The binder covers a surface of the Nmd3 N-terminal domain-containing protein from Archaeoglobi made of several strands, a neighboring helix and a loop rich in basic residues. Aromatic side chains occupy the middle, with lysines and arginines around the rim. All structures and binding effects described here are computed predictions, not laboratory measurements.

Target sequence: MHPAKVQLRGFGGREIENLLKATNAEVLKVKEGVDLYFSDVNDARFFISKLKRIFRVRIKMSTESMGFKSRGKYLFVYCLRREK

Starting binder: QEEEIEEIIEEFLKFLESIFKYMLKDAQEYMKEFKKLPKKNSPDAWKKFIEEIYDSVLNMFFMIMSNLIFFLELLIEAIEEEEEEKKKKKKQQ

Predicted complex (target, then binder):
């Protein structure tokens, strides 16, 4: 099971409120927007798919190291920026 | 030919670059651990070292393949959206 972080940027707080309430992700509000932490990347990708059906978004992909002793478990990072 | 398709490809390549950079760093760390392994009768230390490498390779392979599948899904969706937009423009003419 590989963890993932979804970073939501450029969204209004009210327009994504229902999606945030429906998710089991840990929600962290930051200055730049909202970060969602998923324990399973498949749940993150499902959330992204739902978000893409409602909003036009630009997706950036990266990874973050979880340390050498994690035995090759890295954090999937997806940044979704709202477009018009 | 669309900017979105190019961006999706670019983002996957950036992901690959990130993974390969971490793989290189991990390989350097595994080399250090290899040099520290006891040469006397310590089969548990050797087994643990090999298991860590095996798990690391499997997990990295999974990360690459699963994100490749996701990337391909994004590409297919972008291509299909472009085709549907062309059909709608023809019908409006």
């Amino acid at each position: 099971m590989h963890p993932a972080k979804v970073q939501l940027r450029g969204f209004g707080g009210r327009e994504i409120e229902n999606l945030l309430k429906a998710t089991n992700a840990e929600v962290l509000k930051v200055k730049e927007g909202v970060d969602l932490y998923f324990s399973d990347v498949n749940d993150a990708r499902f959330f992204i798919s739902k978000l893409k059906r409602i909003f036009r978004v630009r997706i950036k992909m990266s990874t973050e190291s979880m340390g050498f002793k994690s035995r090759g478990k890295y954090l999937f990072v997806y940044c979704l920026r709202r477009e018009k | 030919q669309e900017e979105e398709i190019e961006e999706i490809i670019e983002e996957f390549l950036k992901f690959l670059e990130s993974i390969f950079k971490y793989m290189l760093k991990d390989a350097q760390e595994y080399m250090k651990e290899f040099k520290k392994l006891p040469k006397k009768n310590s089969p548990d230390a050797w087994k643990k070292f090999i298991e860590e490498i095996y798990d690391s390779v499997l997990n990295m392979f999974f990360m690459i393949m699963s994100n490749l599948i996701f990337f391909l899904e994004l590409l297919i969706e972008a291509i299909e959206e472009e085709e549907e937009e062309k059909k709608k423009k023809k019908k409006q003419q």

The binder is a 93-residue miniprotein that presents two helices. Along the first, its E7 pairs with target R58, F15 touches target F76, and Y22 lies against target T63, E64, S65 and Y74. Along the second, its D55 pairs with target R71, M63 meets target H2, Y74 and F76, and F70 and L74 reach the target's helix.

Each trial applies several substitutions to the running best, initially this starting design. Substitutions are always in the binder, and target residues are labelled as such.

Trial 1 makes E7->D, E33->K, D55->N and S66->T, and the modelled interaction gets weaker. D7, K33 and T66 keep their predecessors' contacts, but neutral N55 loses the salt bridge to target R71. Farther away, F15 and I19 lose touch with the target's aromatic rings, so the cost may be spread across the interface.

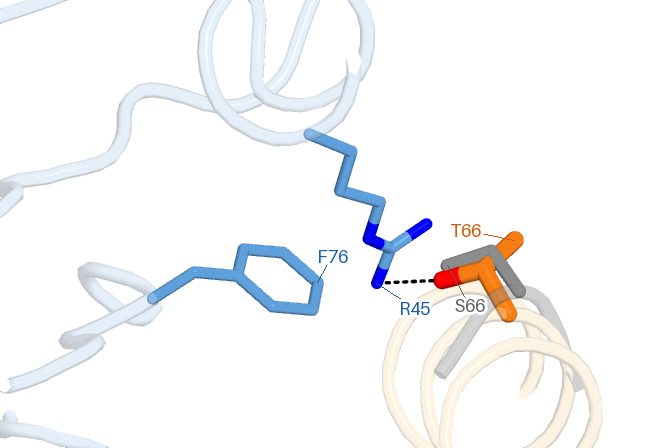
S66->T beside target R45 and F76, with the old side chain in gray, the new one in orange and target residues in blue. These views use one predicted model apiece and draw its polar contacts as dashes; some don't hold up in repeat predictions, and the text doesn't count them.

In trial 2, Y22->R, E52->M, M60->Y and F70->L are predicted to be very harmful. The model cannot place this binder reliably, leaving no new contacts to interpret. Y22, M60 and F70 all rest on target aromatics in the starting design, and reshaping them together plausibly spoils the fit.

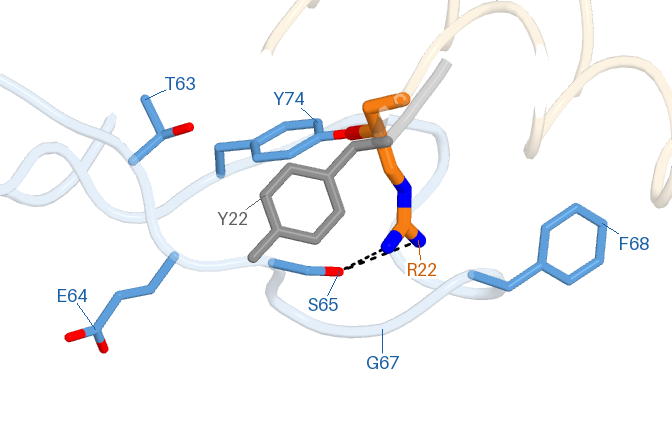
Y22->R with target T63, E64, S65 and Y74.

Trial 3 combines E52->D, D55->A, S56->H and E77->M, and outperforms the starting design in silico. A55 gives up the salt bridge to target R71, but D52 takes it over, while H56 lies against target R71 and G72. Where E77 only grazes target K52, the flexible, nonpolar M77 settles along target S49, K52 and R53; long basic side chains offer hydrocarbon surface as well as charge. Either region could account for the gain. All four substitutions pass into the new running best.

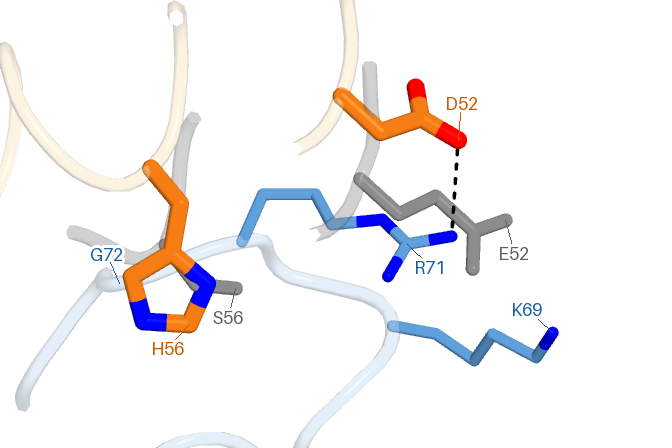
S56->H and E52->D near target K69, R71 and G72.

With E3->D, E4->Q, E33->D and E85->L, trial 4 leaves expected affinity about the same. Salt bridges to target R58, K52, R71 and R56 disappear, although Q4 hydrogen-bonds to target K52. These outlying charge pairs seem to contribute little, perhaps because water competes for them. The substitutions are not kept.

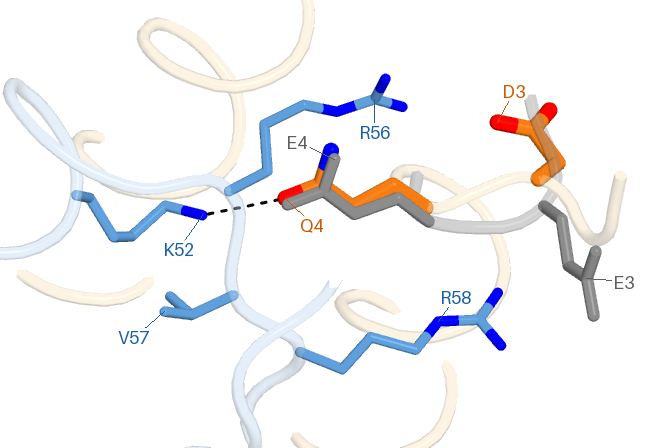
E4->Q and E3->D near target K52, R56 and R58.

Trial 5 tries E3->S, E4->A, D52->E and E73->Q, a set expected to reduce affinity. S3 and A4 no longer hold the target, E52 keeps the salt bridge to target R71 without nestling against it, and Q73 loses the hydrogen bond to target S49. Since trial 4 tolerates losing the charges at positions 3 and 4, the other two substitutions are the likelier causes.

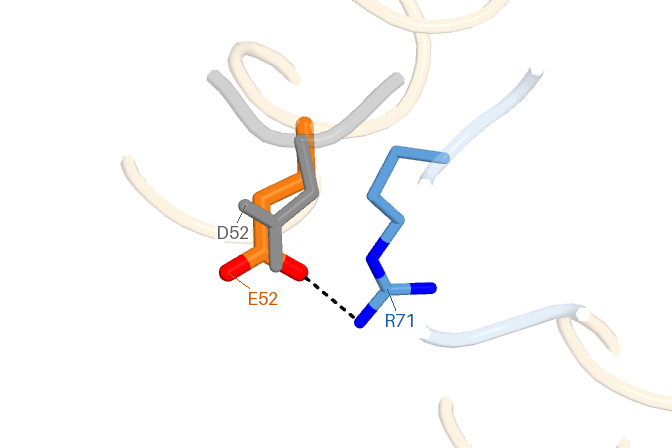
D52->E beside target R71.

Trial 6 pairs E51->L with L74->T, and the modelled interaction becomes much weaker. Position 51 has no lasting contact in either form. L74 rests on target K52 and I59, whereas the smaller, more polar threonine only brushes the lysine. Nearby hydrogen bonds to target R45 and S49 also go, suggesting that leucine helps seat this part of the helix.

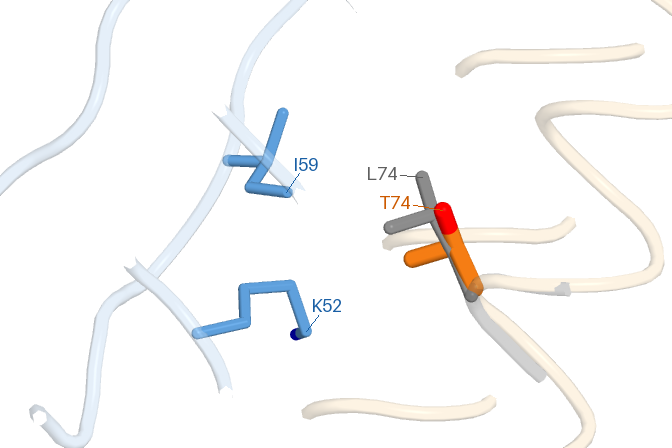
L74->T with target K52 and I59.

In trial 7, the design carrying Y22->L, H56->Y, N59->H and E81->G underperforms badly in silico. L22 still touches target Y74 but not target E64 or S65. Y56 and H59 gain hydrogen bonds, a reminder that added contacts do not guarantee a better design. G81 removes little contact, though glycine tends to destabilize a helix.

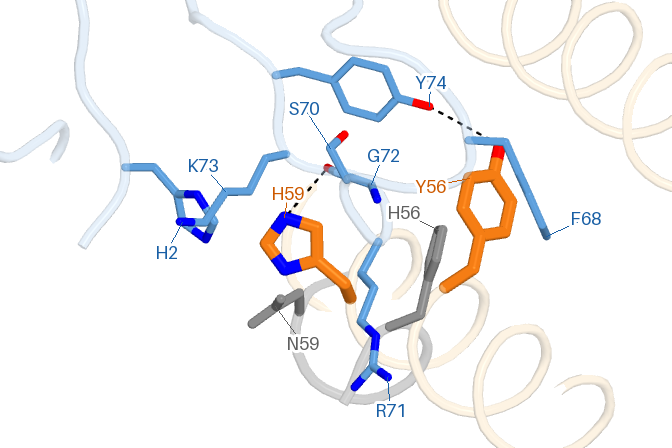
N59->H and H56->Y among target H2, R71, G72 and Y74.

Trial 8 introduces D52->W, A55->T, M63->F and S66->G, which are expected to reduce affinity sharply. W52 leans on target F68 and R71 but cannot form a salt bridge, and the one from E33 goes too. T55 and F63 add contact, while G66 meets target R45 through its backbone. Lost charge pairing, extra bulk or a more flexible helix could each contribute.

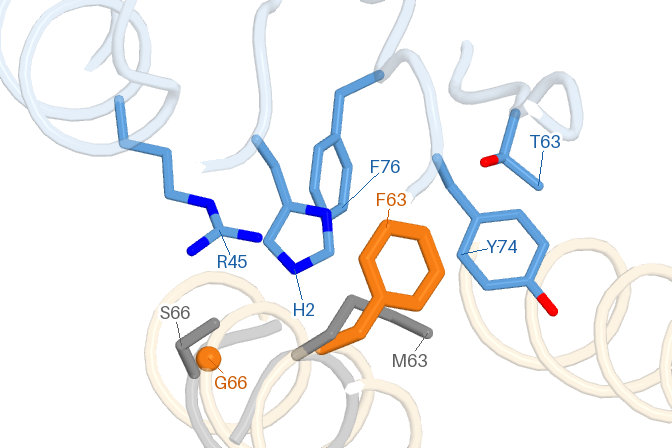
M63->F and S66->G near target H2, R45, T63, Y74 and F76.

For trial 9, the substitutions are E3->Y, E29->I, M63->E and M77->W, and the predicted harm is large. No dependable arrangement of the complex emerges. One reasonable suspect is E63, which puts a charge where methionine lies against target H2, Y74 and F76; stripping water from a carboxylate is costly.

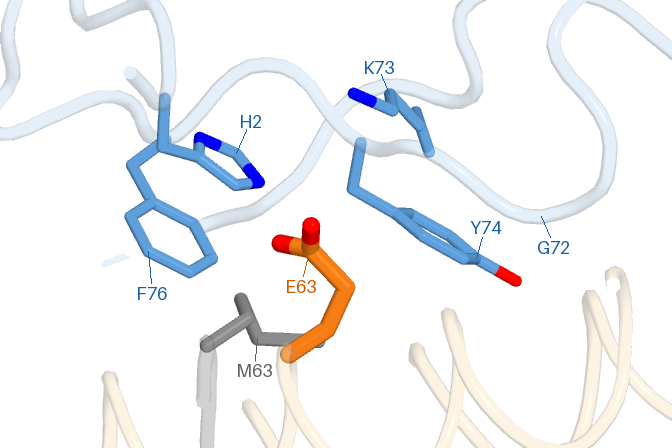
M63->E with target H2, Y74 and F76.

Trial 10 makes E3->D, E7->D, M63->I and M77->W, and underperforms the running best in silico. D7 and I63 keep the same partners, while D3 loses its salt bridge to target R58. W77 no longer covers target S49, and the hydrogen bond from E73 to that serine disappears. A rigid indole may follow this surface less well than methionine.

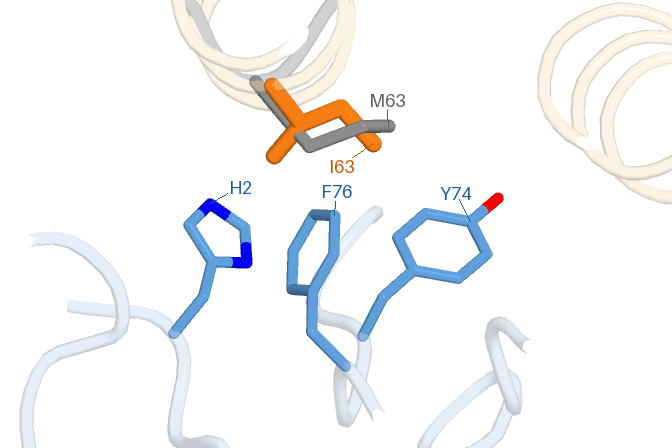
M63->I beside target H2, Y74 and F76.

Trial 11 brings Q1->A, E4->M, E29->M and N59->P, giving a far weaker modelled interaction. A1 and M29 change little, and M4 trades a salt bridge for contact with target R56. N59 hydrogen-bonds to the backbone of target R71 and touches target G72, but proline does neither. It also lacks the backbone NH that a helix needs, making it the likeliest cause.

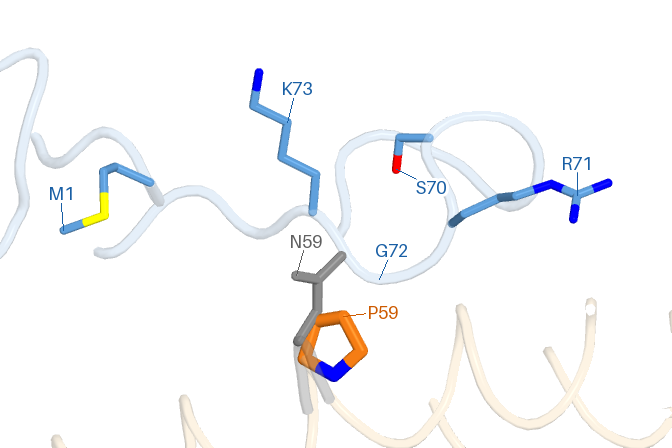
N59->P near target R71, G72 and K73.

In trial 12, Y22->Q and Y30->M are predicted to be strongly harmful. Q22 keeps only target S65, losing target E64 and Y74. M30 still meets target F68 but lacks the hydroxyl that bonds to target R71. Together with trial 7, this suggests that a broad ring at position 22 spans the strands in a way that smaller side chains cannot.

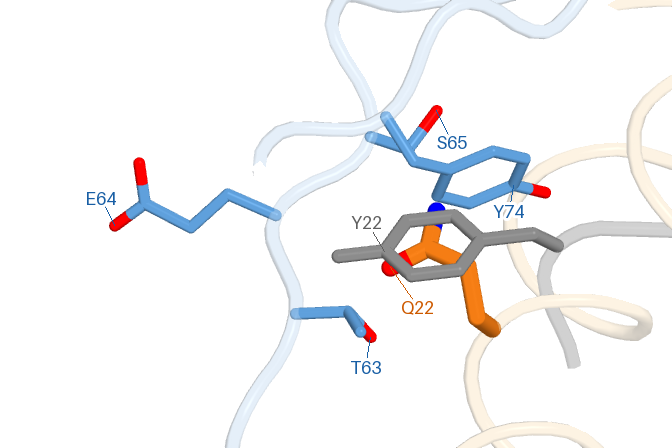
Y22->Q with target T63, E64, S65 and Y74.

Trial 13 joins Y30->M to M63->V, and expected affinity falls. V63 retains the partners of M63. M30 again loses the hydrogen bond to target R71, and E33 and D52 loosen their hold on that arginine. The milder loss than in trial 12 hints that Y22->Q carries a cost of its own there.

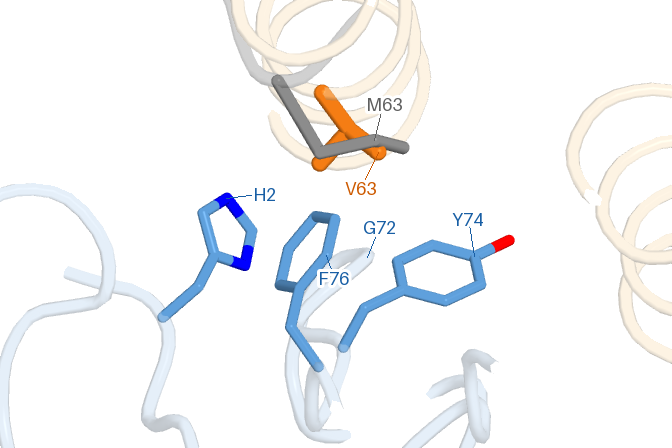
M63->V among target H2, G72, Y74 and F76.

Trial 14 tests E11->D and M60->A, which are predicted to be harmless but bring no clear gain. The shorter D11 stays against target K60 and loses the hydrogen bond to the backbone of target M61. A60 scarcely reaches target G72 and Y74, which methionine covers. New contacts from E7, F12 and Y22 may compensate. The running best is unchanged.

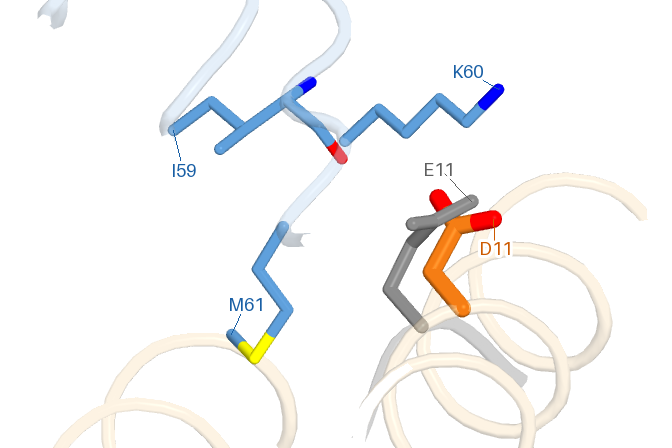
E11->D beside target I59, K60 and M61.

With I19->L and Y30->V in trial 15, the modelled interaction weakens. L19 draws back from target Y74, and V30 touches target F68 without bonding to target R71. E33 and D52 lose the same contacts as in trial 13, so tyrosine at position 30 may help organize the region around the target's loop.

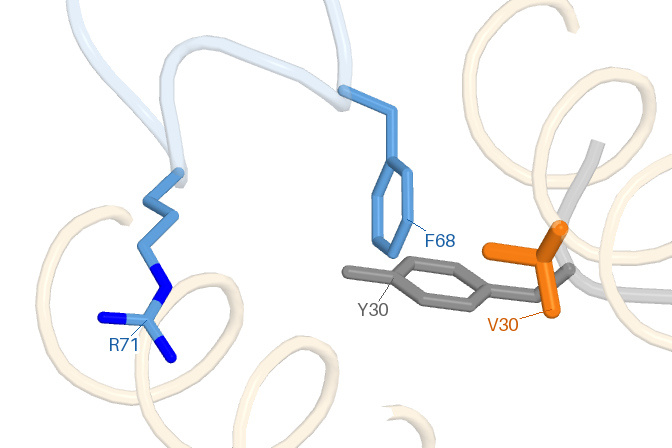
Y30->V with target F68 and R71.

Trial 16 combines F15->R and M63->V, a pair expected to enhance affinity. In the running best, F15 simply rests on target M61 and T63. R15 lies against target M61, F76 and Y78, and hydrogen-bonds to target T63 and Y78 and to the backbone of target S62 and V77. Arginine's long stem and branched polar tip appear to suit this mixed site, despite the like charge of target R45 nearby. V63 keeps the partners of M63, so R15 is the likelier source of the gain, though it is not tested alone. Both substitutions enter the running best.

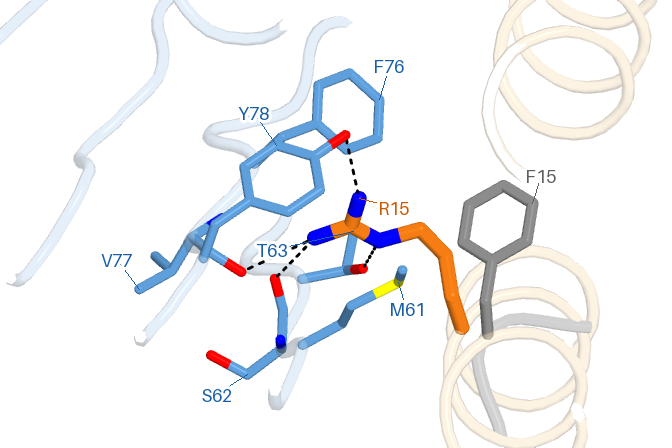
F15->R among target M61, S62, T63, F76, V77 and Y78.

Trial 17 applies R15->F, Y22->Q, F62->K and E73->K, and underperforms by a wide margin in silico. F15 touches only target T63 and cannot replace the arginine's hydrogen bonds. Q22 loses target E64 and a bond to the backbone of target T63, K73 lets go of target S49, and K62 adds almost no contact. Disturbing two neighboring holds on the strands probably explains much of the loss.

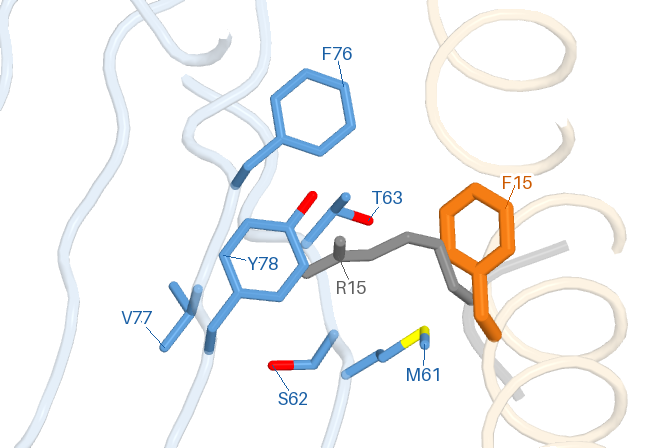
R15->F with target M61, T63, F76 and Y78.

In trial 18, R15->F, P38->K, N59->A and E73->I are predicted to be harmful. F15 retains only target M61. A59 sits against target G72 and Y74 but gives up hydrogen bonds to target H2 and G72, and I73 loses the one to target S49. Position 38 stays out of contact. The shared theme is nonpolar side chains replacing polar ones that have partners, which likely underlies the result.

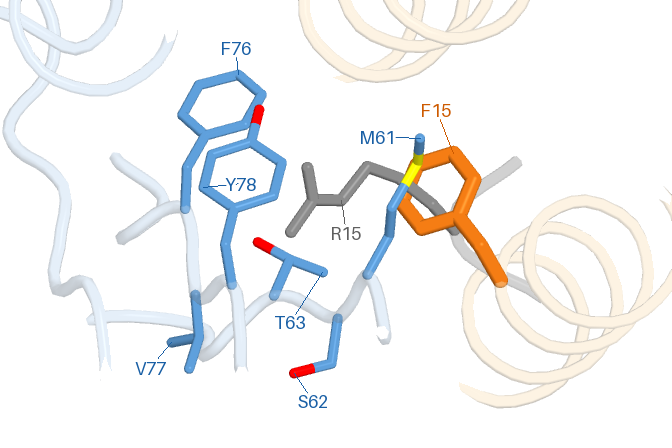
R15->F near target M61, S62, T63 and V77.

Trial 19 makes R15->Y and M60->S, and the modelled interaction gets much weaker. Y15 lies along target M61, S62 and T63 and hydrogen-bonds to the threonine, but misses target F76, V77 and Y78. S60 hardly reaches target Y74. Because trial 14 tolerates a small residue at position 60, losing arginine seems the main cause, although serine is more polar and less suited to a helix than alanine.

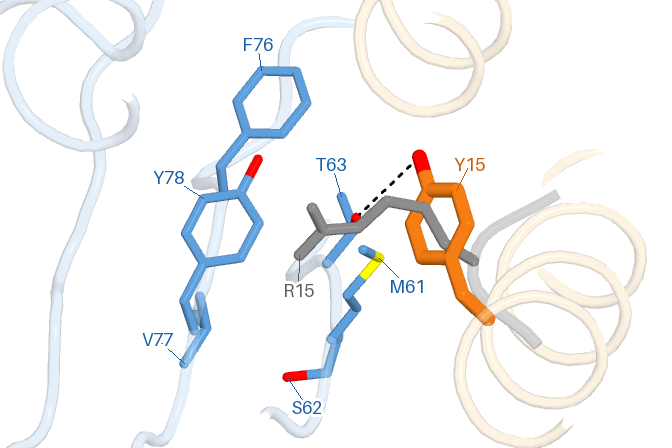
R15->Y among target M61, S62, T63, F76, V77 and Y78.

The overall best is the design from trial 16, which far outperforms the start in silico. It carries F15->R, E52->D, D55->A, S56->H, M63->V and E77->M, and its interface is predicted with confidence.

Final binder: QEEEIEEIIEEFLKRLESIFKYMLKDAQEYMKEFKKLPKKNSPDAWKKFIEDIYAHVLNMFFVIMSNLIFFLELLIMAIEEEEEEKKKKKKQQ

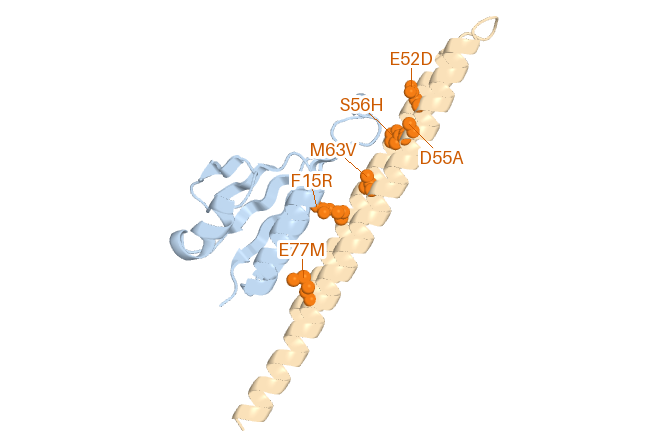
The whole final complex, with the target in pale blue, the binder in pale orange and side chains that differ from the start as orange spheres.

Because substitutions come in groups, the preferences of single positions remain inferences. On the target's strands, the predictions favor arginine at binder position 15, supplying hydrogen bonds to backbone and hydroxyl groups, and tyrosine at 22, spanning target E64, S65 and Y74. Position 63 appears to want a moderately sized nonpolar side chain, such as valine or methionine, against the target's rings. At the loop bearing target F68, R71 and G72, the favored binder combination is Y30, D52, H56 and N59, which provides aromatic contact, a countercharge and hydrogen bonds to the backbone. Against the target's helix, it is nonpolar F70, L74 and M77, with E73 bonding to target S49.

The outlying salt bridges and the length of the side chain at position 60 look more forgiving. The predictions argue against replacing R15, Y22 or Y30, placing a charge or a bulky ring at 63, making 74 small and polar, putting tryptophan at 77, or introducing proline or glycine into the binder's second helix.